# Changing an antibody Fv against the CCN4 CTCK domain

The target was the CTCK domain of rat CCN family member 4 (CCN4): CLAVYQPEEATNFTLAGCVSTRTYRPKYCGVCTDNRCCIPYKSKTISVDFQCPEGPGFSRQVLWINACFCNLSCR

The starting Fv, numbered sequentially along each chain, was: VH: EVQLVQSGAEVKKPGSSVKVSCKASGYTFTDHDYHWVRQAPGQGLEWIGEIDPDIGDTNYNQKFKDRATLTVDKSTSTAYMELSSLRSEDTAVYYCARDDIDEELGELSEIWGQGTLVTVSS VL: DIQMTQSPSSVSASVGDRVTITCKASQGIGYMLAWYQQKPGKSPKLLIYAAGNRASGVPSRFSDSGSGTDFTLTISSLQPEDFATYFCQQHSGDEETFGGGTKVEIK

The two are predicted to dock like this:
């Protein structure tokens, strides 16, 4: 598993036509070199603030992946 | 080789603060979260909290939230745990840890520091 | 927060015995359970992660079973080097918690 894939440049999250107020470099689980599943080992939620062009901003909890591993049992 | 090296043992008086360092080497510091765990003599393990050095986000055990502060110094690849208003019950070995992933096998392991004994006595 | 109840608190066993340690979460934690071994004066060592995955270099005599709230660590044939204290740990929520520990003593 490239257990964590992360973009080189920070970008905004987008949701429902709104964009986050700060940029982030989120991590994603990649692929294993065999039949195993690359899935999160550690993750947490973070609060992300969004601003909207037409309306009030809002906050949402977003999954934040810290580490991934190759699991034999895909679920 | 990936290592976590902690600062040396400390003796503190009640009511003071302690700051334990955890220096990472052999890899990119900001790619991992750092966890702090303590163990009082003859007792079990107690999770203090974690810090994400990339976004600065922290999570604390509620027991410690008012007294513990986790920080990082990216320029020196060092994580810190500060505990204030020390009491004798805070006498413990303090550990830092992070996960480590074998990219070839896709298997998880963890890297633990050697531990730092903090003794709080009058 | 999620409470982890670990039992027994200690066990005395002979080399070759099968040793079973249980851990119960106060709510479902999925696969987010790890088992640690700690020898006196040493840092904890990860044995099993994500419920059922042995860490690198861990002998096959160590295994676990269970899901949701009830988990079991098994040492199938106890060896002299297995004298240690064992902890379960959950990390499904924002806070992590350890079980109270099980001291395994070799008779």

All structures and binding effects described here were predicted by a model, not measured in a laboratory.

## Design 1: heavy-chain Leu105→Glu and Leu108→Lys, light-chain Asn53→Ser

In the starting Fv, the first reference, the Leu105 backbone hydrogen-bonded to target Arg36, Leu108 lay against target Tyr41, and Asn53 hydrogen-bonded to target Asn71. Predicted affinity held level, so the reference stayed. Lys108 still touched Tyr41, and Glu105 formed a salt bridge with Arg36, perhaps offset by repulsion from target Asp34 and the lost Asn71 bond.

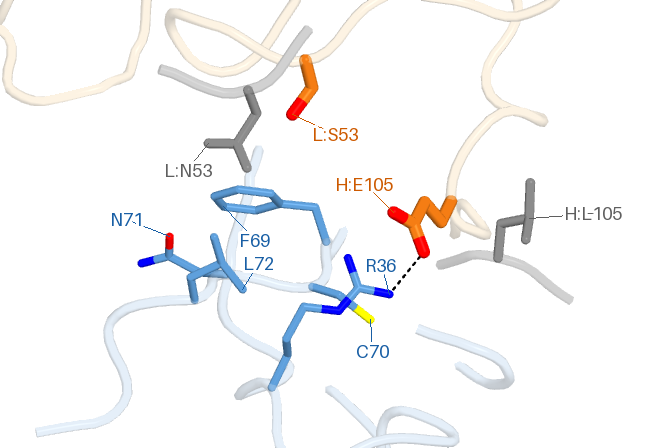
Heavy-chain Leu105→Glu and light-chain Asn53→Ser (old side chains gray, new orange) near target Arg36 and Asn71 (blue). Dashes in these pictures mark polar contacts in a single prediction; the text goes by what most predictions agree on, which may be fewer bonds.

## Design 2: heavy-chain Asp54→Gln, Asp100→Gly and Gly106→Asp

Asp54 grazed target Gln6 and Arg25, Asp100 had no stable partner, and Gly106 shared a backbone hydrogen bond with target Cys70. Computed binding went up slightly, and this design became the reference. Gln54 hydrogen-bonded to the Arg25 backbone and rested against target Trp64, Asp106 met target Leu2, and Gly100 stayed free. Glutamine's longer reach may have helped, though no change was tested alone.

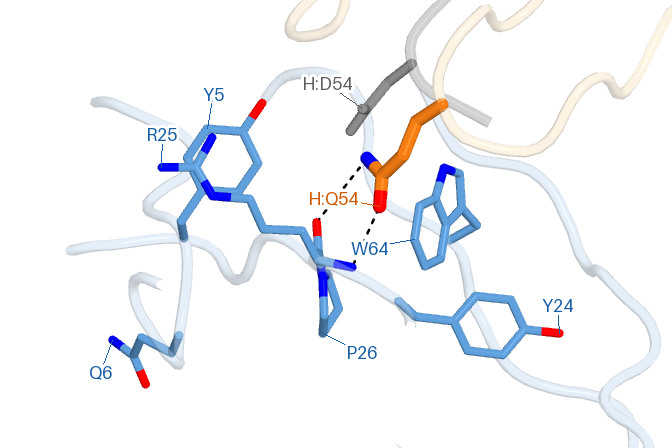
Heavy-chain Asp54→Gln with target Arg25 and Trp64.

## Design 3: heavy-chain Asp52→Leu and Gln54→Glu, light-chain Asn53→Arg

Asp52 paired with target Lys44 and hydrogen-bonded to target Trp64, Gln54 held the target Arg25 backbone, and Asn53 brushed target Phe69 and Cys70. The design tied with the reference and was set aside. The pose shifted, and heavy-chain Glu50 took over the Lys44 salt bridge, possibly compensating for Asp52. Arg53 bonded to the Cys70 backbone but approached the like charge of target Arg36.

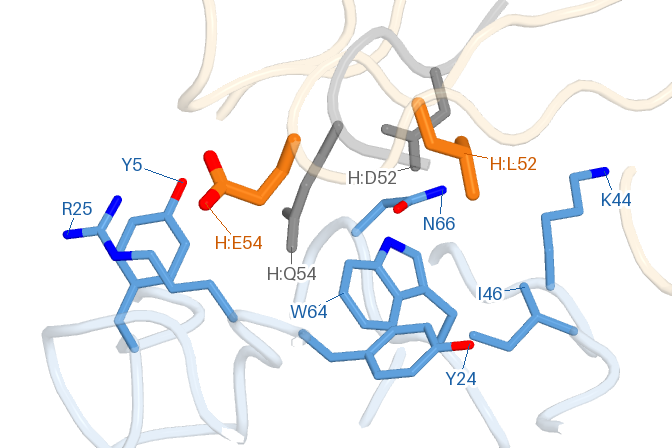
Heavy-chain Gln54→Glu and Asp52→Leu with target Arg25, Lys44 and Trp64.

## Design 4: heavy-chain Ile55→Trp and Asp57→Asn

Ile55 sat against target Tyr24, Ile46 and Trp64, while Asp57 formed a salt bridge with target Lys44. Predicted affinity fell, and both changes were dropped. Trp55 covered the same patch, but neutral Asn57 lost the bridge, and heavy-chain Asp52 and Gln54 lost hydrogen bonds. The bulky indole may have displaced its neighbours.

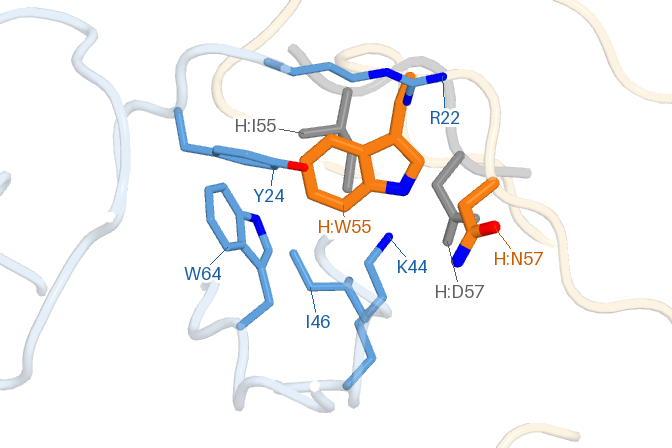
Heavy-chain Ile55→Trp and Asp57→Asn with target Tyr24, Lys44, Ile46 and Trp64.

## Design 5: heavy-chain Asp31→Trp, light-chain Met32→Leu

Asp31 paired with target Arg25 and bonded through its backbone to target Lys27. Met32 skimmed target Tyr41. Computed binding hardly moved, leaving the reference in place. Trp31 kept the backbone bond and lay along Arg25, while Leu32 settled against Tyr41, so added packing may have balanced the missing salt bridge.

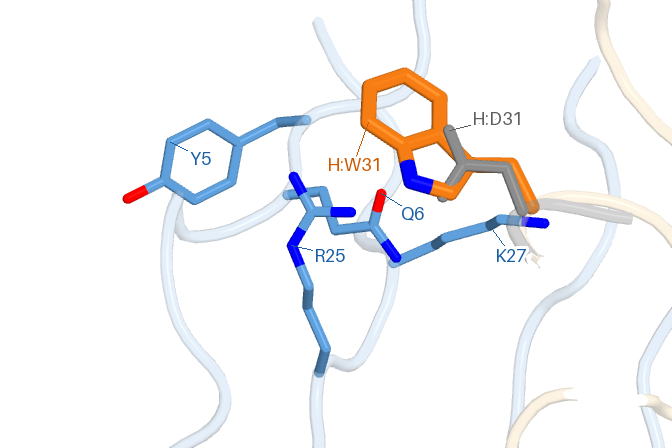
Heavy-chain Asp31→Trp with target Arg25 and Lys27.

## Design 6: light-chain Tyr31→Leu and Met32→Phe

Tyr31 touched target Phe69 and hydrogen-bonded to the target Pro40 backbone, whereas Met32 scarcely reached target Tyr41. This pair was expected to leave affinity about unchanged and was not kept. In a shifted pose, Leu31 lost both contacts, but Phe32 met Tyr41 and Phe69. One aromatic ring apparently stood in for another.

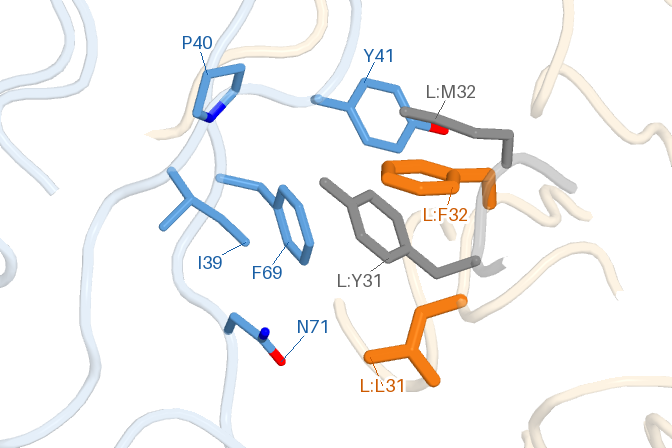
Light-chain Tyr31→Leu and Met32→Phe with target Pro40, Tyr41 and Phe69.

## Design 7: heavy-chain Ile101→Tyr, light-chain Tyr31→Arg and His91→Asp

Ile101 touched target Leu2, Tyr31 engaged target Pro40 and Phe69, and His91 contacted target Tyr41 and Lys42. Predicted affinity was similar, and the reference stood. Tyr101 spread across target Leu2, Ala3 and Val4, Arg31 hydrogen-bonded to target Asn71, and Asp91 paired with Lys42. These gains plausibly just replaced what the two light-chain rings had supplied.

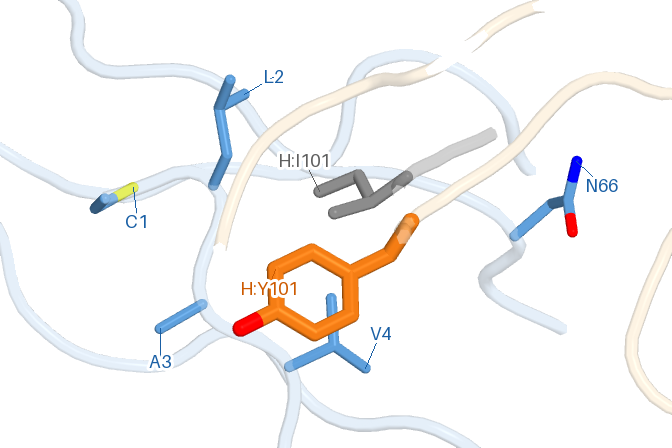
Heavy-chain Ile101→Tyr with target Leu2, Ala3 and Val4.

## Design 8: heavy-chain Asp99→Tyr, Asp106→Phe and Glu110→Lys

Asp99 formed a salt bridge with target Lys42, which Glu110 only grazed, and Asp106 touched target Leu2. The design was equivalent by the score and went no further. Phe106 packed broadly against the target's N-terminal residues, Thr33 and Cys70. Tyr99 lay against target Tyr41 and Lys42, while heavy-chain Glu50 picked up that lysine's charge, perhaps cushioning the loss of Asp99.

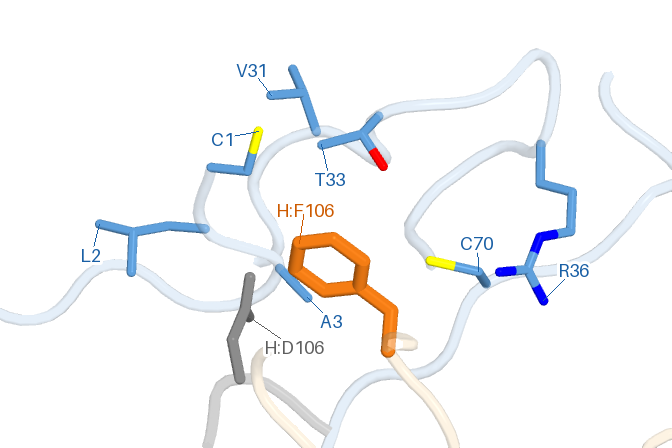
Heavy-chain Asp106→Phe near target Leu2, Thr33 and Cys70, with the old binder overlaid on the new pose.

## Design 9: heavy-chain Ile101→Ser, light-chain His91→Asn

Ile101 rested on target Leu2, while His91 touched target Tyr41 and Lys42 and bonded to the Tyr41 backbone. The design was predicted to bind more tightly and became the reference. Ser101 touched target Val4 and hydrogen-bonded to target Lys27 and the backbones of Asn66 and Cys68, largely through its own backbone. Asn91 bonded to Tyr41. A smaller side chain probably let CDR-H3 approach the target strand, although the two changes were not separated.

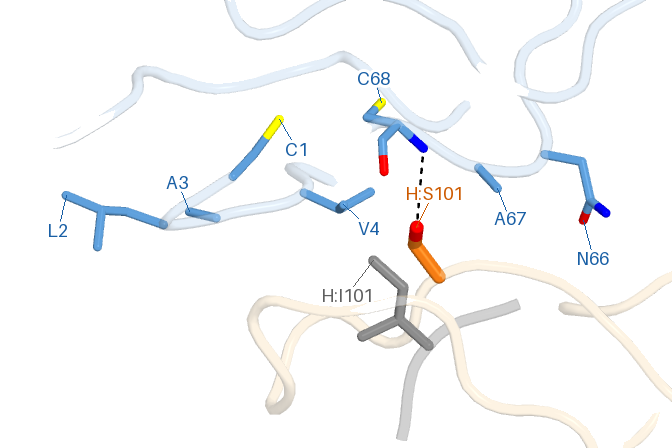
Heavy-chain Ile101→Ser with target Val4, Asn66 and Cys68.

## Design 10: heavy-chain Asp57→Ile and Leu108→Phe, light-chain Asn53→Lys

Asp57 paired with target Lys44, Leu108 touched target Tyr41, and Asn53 skimmed target Phe69 and Cys70. Computed binding stayed flat, so nothing was carried forward. Phe108 reached target Tyr41, Lys42 and Ala67. However, Ile57 gave up a salt bridge and Lys53 sat near the positive target Arg36, which may have cancelled any benefit.

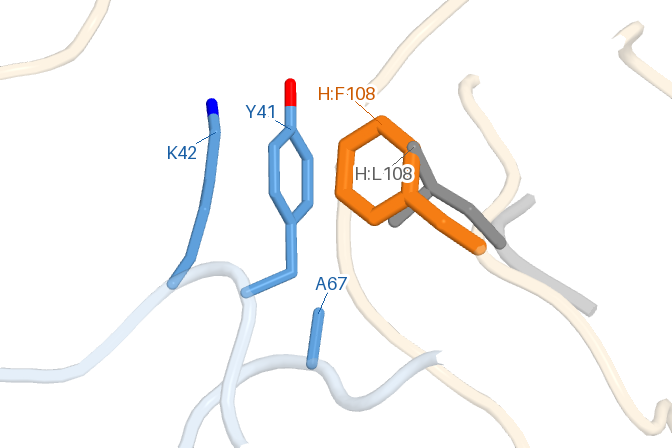
Heavy-chain Leu108→Phe with target Tyr41, Lys42 and Ala67.

## Design 11: heavy-chain His35→Tyr and Glu103→Ile

His35 lightly touched target Lys42, as Glu103 did target Val4 and Gln6. With predicted affinity essentially unchanged, the reference remained. Ile103 packed against Val4 and Gln6, and Tyr35 found no lasting partner, suggesting that extra hydrophobic contact at this edge offered little.

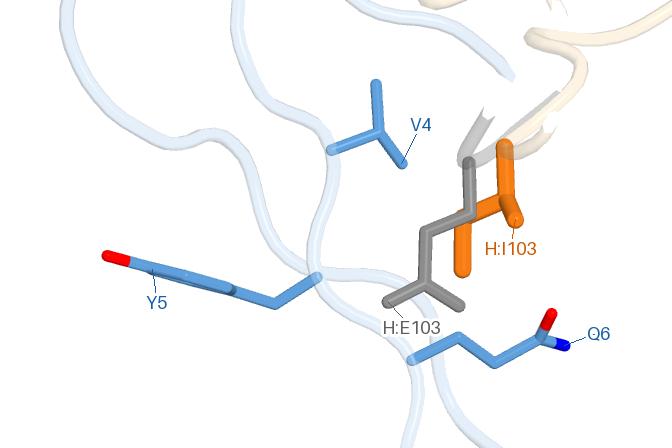
Heavy-chain Glu103→Ile with target Val4, Tyr5 and Gln6.

## Design 12: heavy-chain Leu108→Phe, light-chain Met32→Tyr

Both old residues lay against target Tyr41. Predicted affinity rose, making this design the reference. Both new rings contacted Tyr41, Phe108 again extended to target Lys42 and Ala67, and light-chain Glu96 gained a salt bridge with Lys42. Broad aromatic faces probably enclosed Tyr41 better. Phe108 had brought no net gain in design 10, so its accompanying changes seemed to matter.

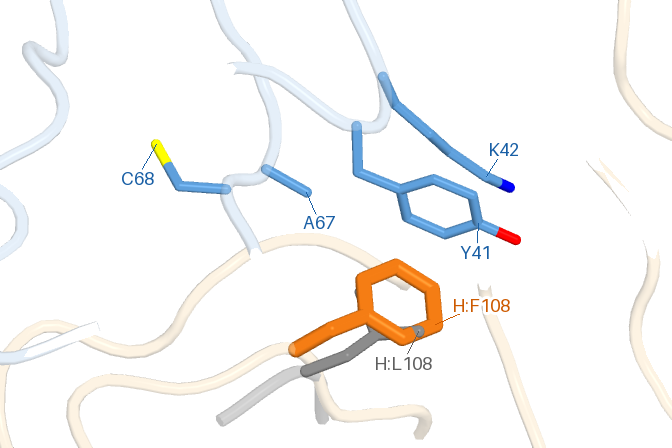
Heavy-chain Leu108→Phe with target Tyr41, Lys42, Ala67 and Cys68.

## Design 13: heavy-chain Asp106→Leu, light-chain Tyr32→Gln

Asp106 touched target Leu2 and hydrogen-bonded to the backbones of target Cys1 and Ala3, while Tyr32 leaned on target Tyr41. The design was predicted to bind about equally well and was not adopted. Leu106 made just a backbone bond with Leu2, whereas Gln32 added one to the Tyr41 backbone, possibly an even trade.

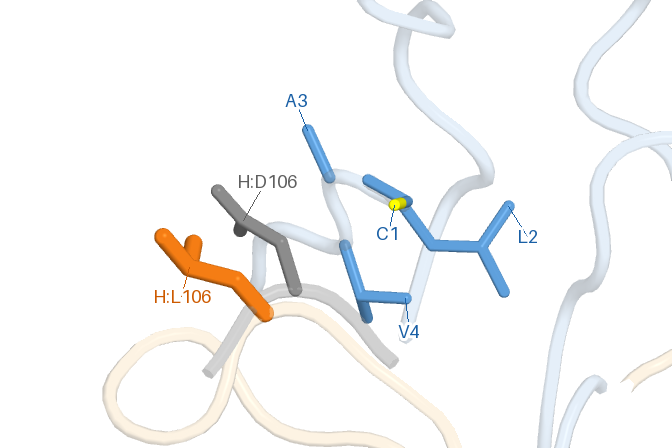
Heavy-chain Asp106→Leu with target Cys1, Leu2 and Ala3.

## Design 14: heavy-chain Glu103→Ser, light-chain Tyr32→His

Glu103 brushed target Val4, Tyr5 and Gln6, and Tyr32 contacted target Tyr41. Computed binding went up, and the design became the reference. Ser103 remained peripheral. His32 both packed against Tyr41 and hydrogen-bonded to its backbone, while light-chain Tyr31 regained target Ile39 and Pro40. A compact polar ring may have suited this site, but Gln32 had made the same bond without a net gain, so that bond alone did not explain the result.

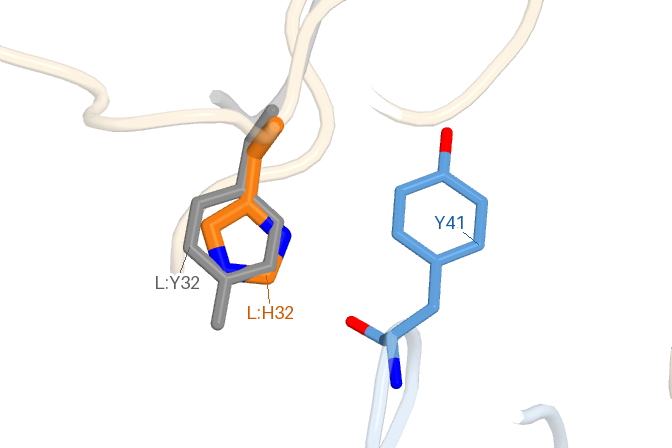
Light-chain Tyr32→His with target Tyr41.

## Design 15: heavy-chain Gln54→Leu and Asp99→Leu

Gln54 hydrogen-bonded to target Arg22 and Arg25 and touched target Trp64. Asp99 paired with target Lys42 and bonded to target Asn66. Predicted affinity fell sharply, and the design was discarded. Leu54 retained only Trp64, and Leu99 made no stable contact. Leucine's side chain offered neither charge nor hydrogen bonding, which likely left the target's polar groups unsatisfied, though either change could have dominated.

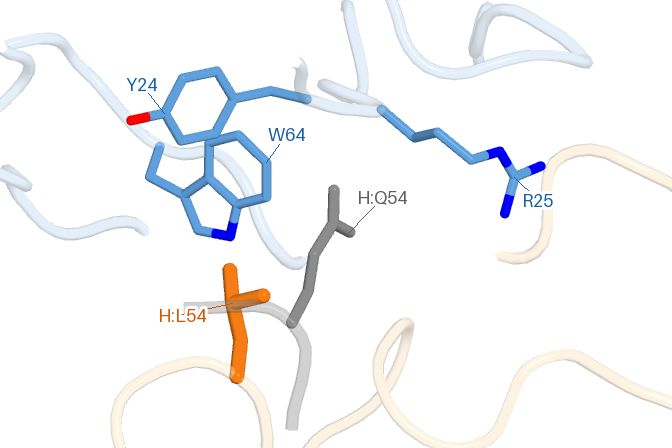
Heavy-chain Gln54→Leu with target Tyr24, Arg25 and Trp64.

## Design 16: heavy-chain Ile55→Phe, light-chain Asn91→Val

Ile55 covered target Tyr24, Ile46 and Trp64, while Asn91 hydrogen-bonded to target Tyr41 and touched target Lys42. The design was predicted to bind more weakly, so the reference stayed. Val91 kept the packing but lost the hydrogen bond. Phe55 additionally reached target Lys44, yet heavy-chain Asp52 lost its Trp64 bond, as in design 4. Crowding by the ring, the missing amide, or both may have been responsible.

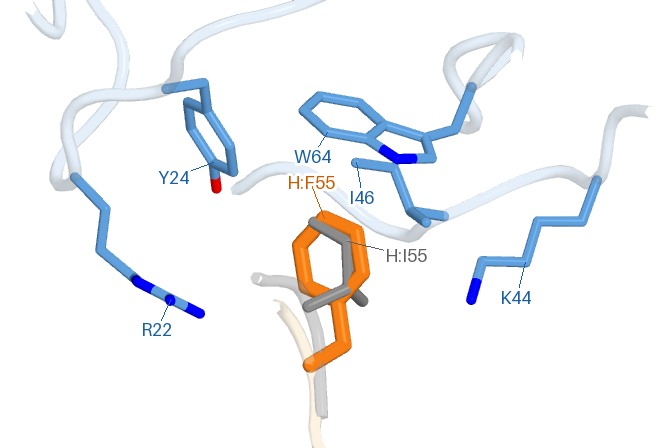
Heavy-chain Ile55→Phe with target Tyr24, Lys44, Ile46 and Trp64.

## Design 17: light-chain Tyr31→Lys and His32→Leu

Tyr31 lay against target Ile39, Tyr41 and Phe69 and bonded to the target Pro40 backbone, while His32 bonded to that of Tyr41. These changes were expected to reduce affinity and were dropped. Lys31 merely grazed target Asn71, and Leu32 touched Tyr41 without a hydrogen bond. Replacing Tyr31 had been tolerated in designs 6 and 7, perhaps because new contacts there compensated better.

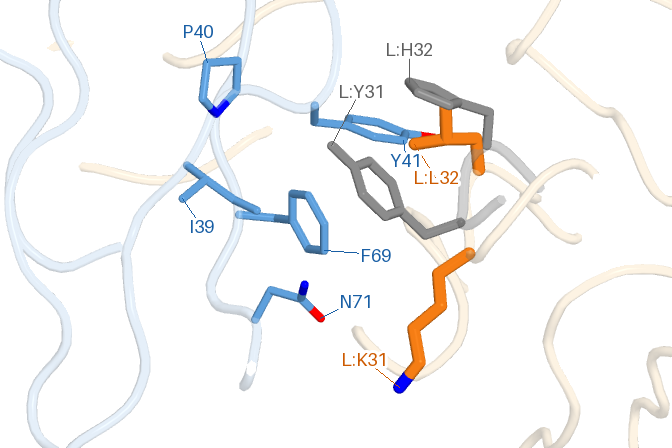
Light-chain Tyr31→Lys and His32→Leu with target Ile39, Pro40, Tyr41 and Phe69.

## The final design

Design 14 was the best overall and far superior to the start by the score, with a moderately confident predicted interface. It carried heavy-chain Asp54→Gln, Asp100→Gly, Ile101→Ser, Glu103→Ser, Gly106→Asp and Leu108→Phe, plus light-chain Met32→His and His91→Asn.

Its sequence was: VH: EVQLVQSGAEVKKPGSSVKVSCKASGYTFTDHDYHWVRQAPGQGLEWIGEIDPQIGDTNYNQKFKDRATLTVDKSTSTAYMELSSLRSEDTAVYYCARDGSDSELDEFSEIWGQGTLVTVSS VL: DIQMTQSPSSVSASVGDRVTITCKASQGIGYHLAWYQQKPGKSPKLLIYAAGNRASGVPSRFSDSGSGTDFTLTISSLQPEDFATYFCQQNSGDEETFGGGTKVEIK

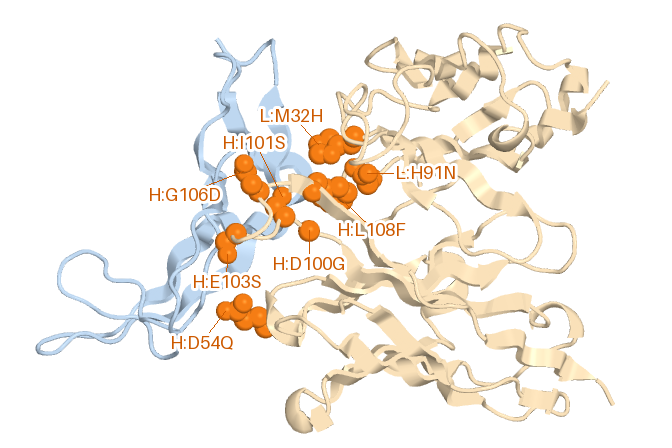
The final complex, with the target pale blue, the binder pale orange and side chains that differ from the start as orange spheres.

## What this target wanted from a binder

Around target Tyr41 and Phe69, the predictions favored rings combined with hydrogen bonding: heavy-chain Phe108 with light-chain Tyr31, His32 and the amide of Asn91. They favored acidic partners for the target's lysines, with heavy-chain Asp99 and light-chain Glu96 at Lys42, and heavy-chain Asp52 and Asp57 at Lys44, although individual bridges could be traded. Elsewhere in the heavy chain, they preferred small Ser101 beside the target's Asn66–Cys68 strand, polar Gln54 at the target Arg25 backbone, and medium-sized, hydrophobic Ile55 on target Tyr24, Ile46 and Trp64.

The combinations to avoid, according to the predictions, put a large aromatic at heavy-chain position 55, put leucines at heavy-chain positions 54 and 99, or removed both rings from light-chain positions 31 and 32. Extra packing gained at the cost of polar contacts generally left computed binding no higher.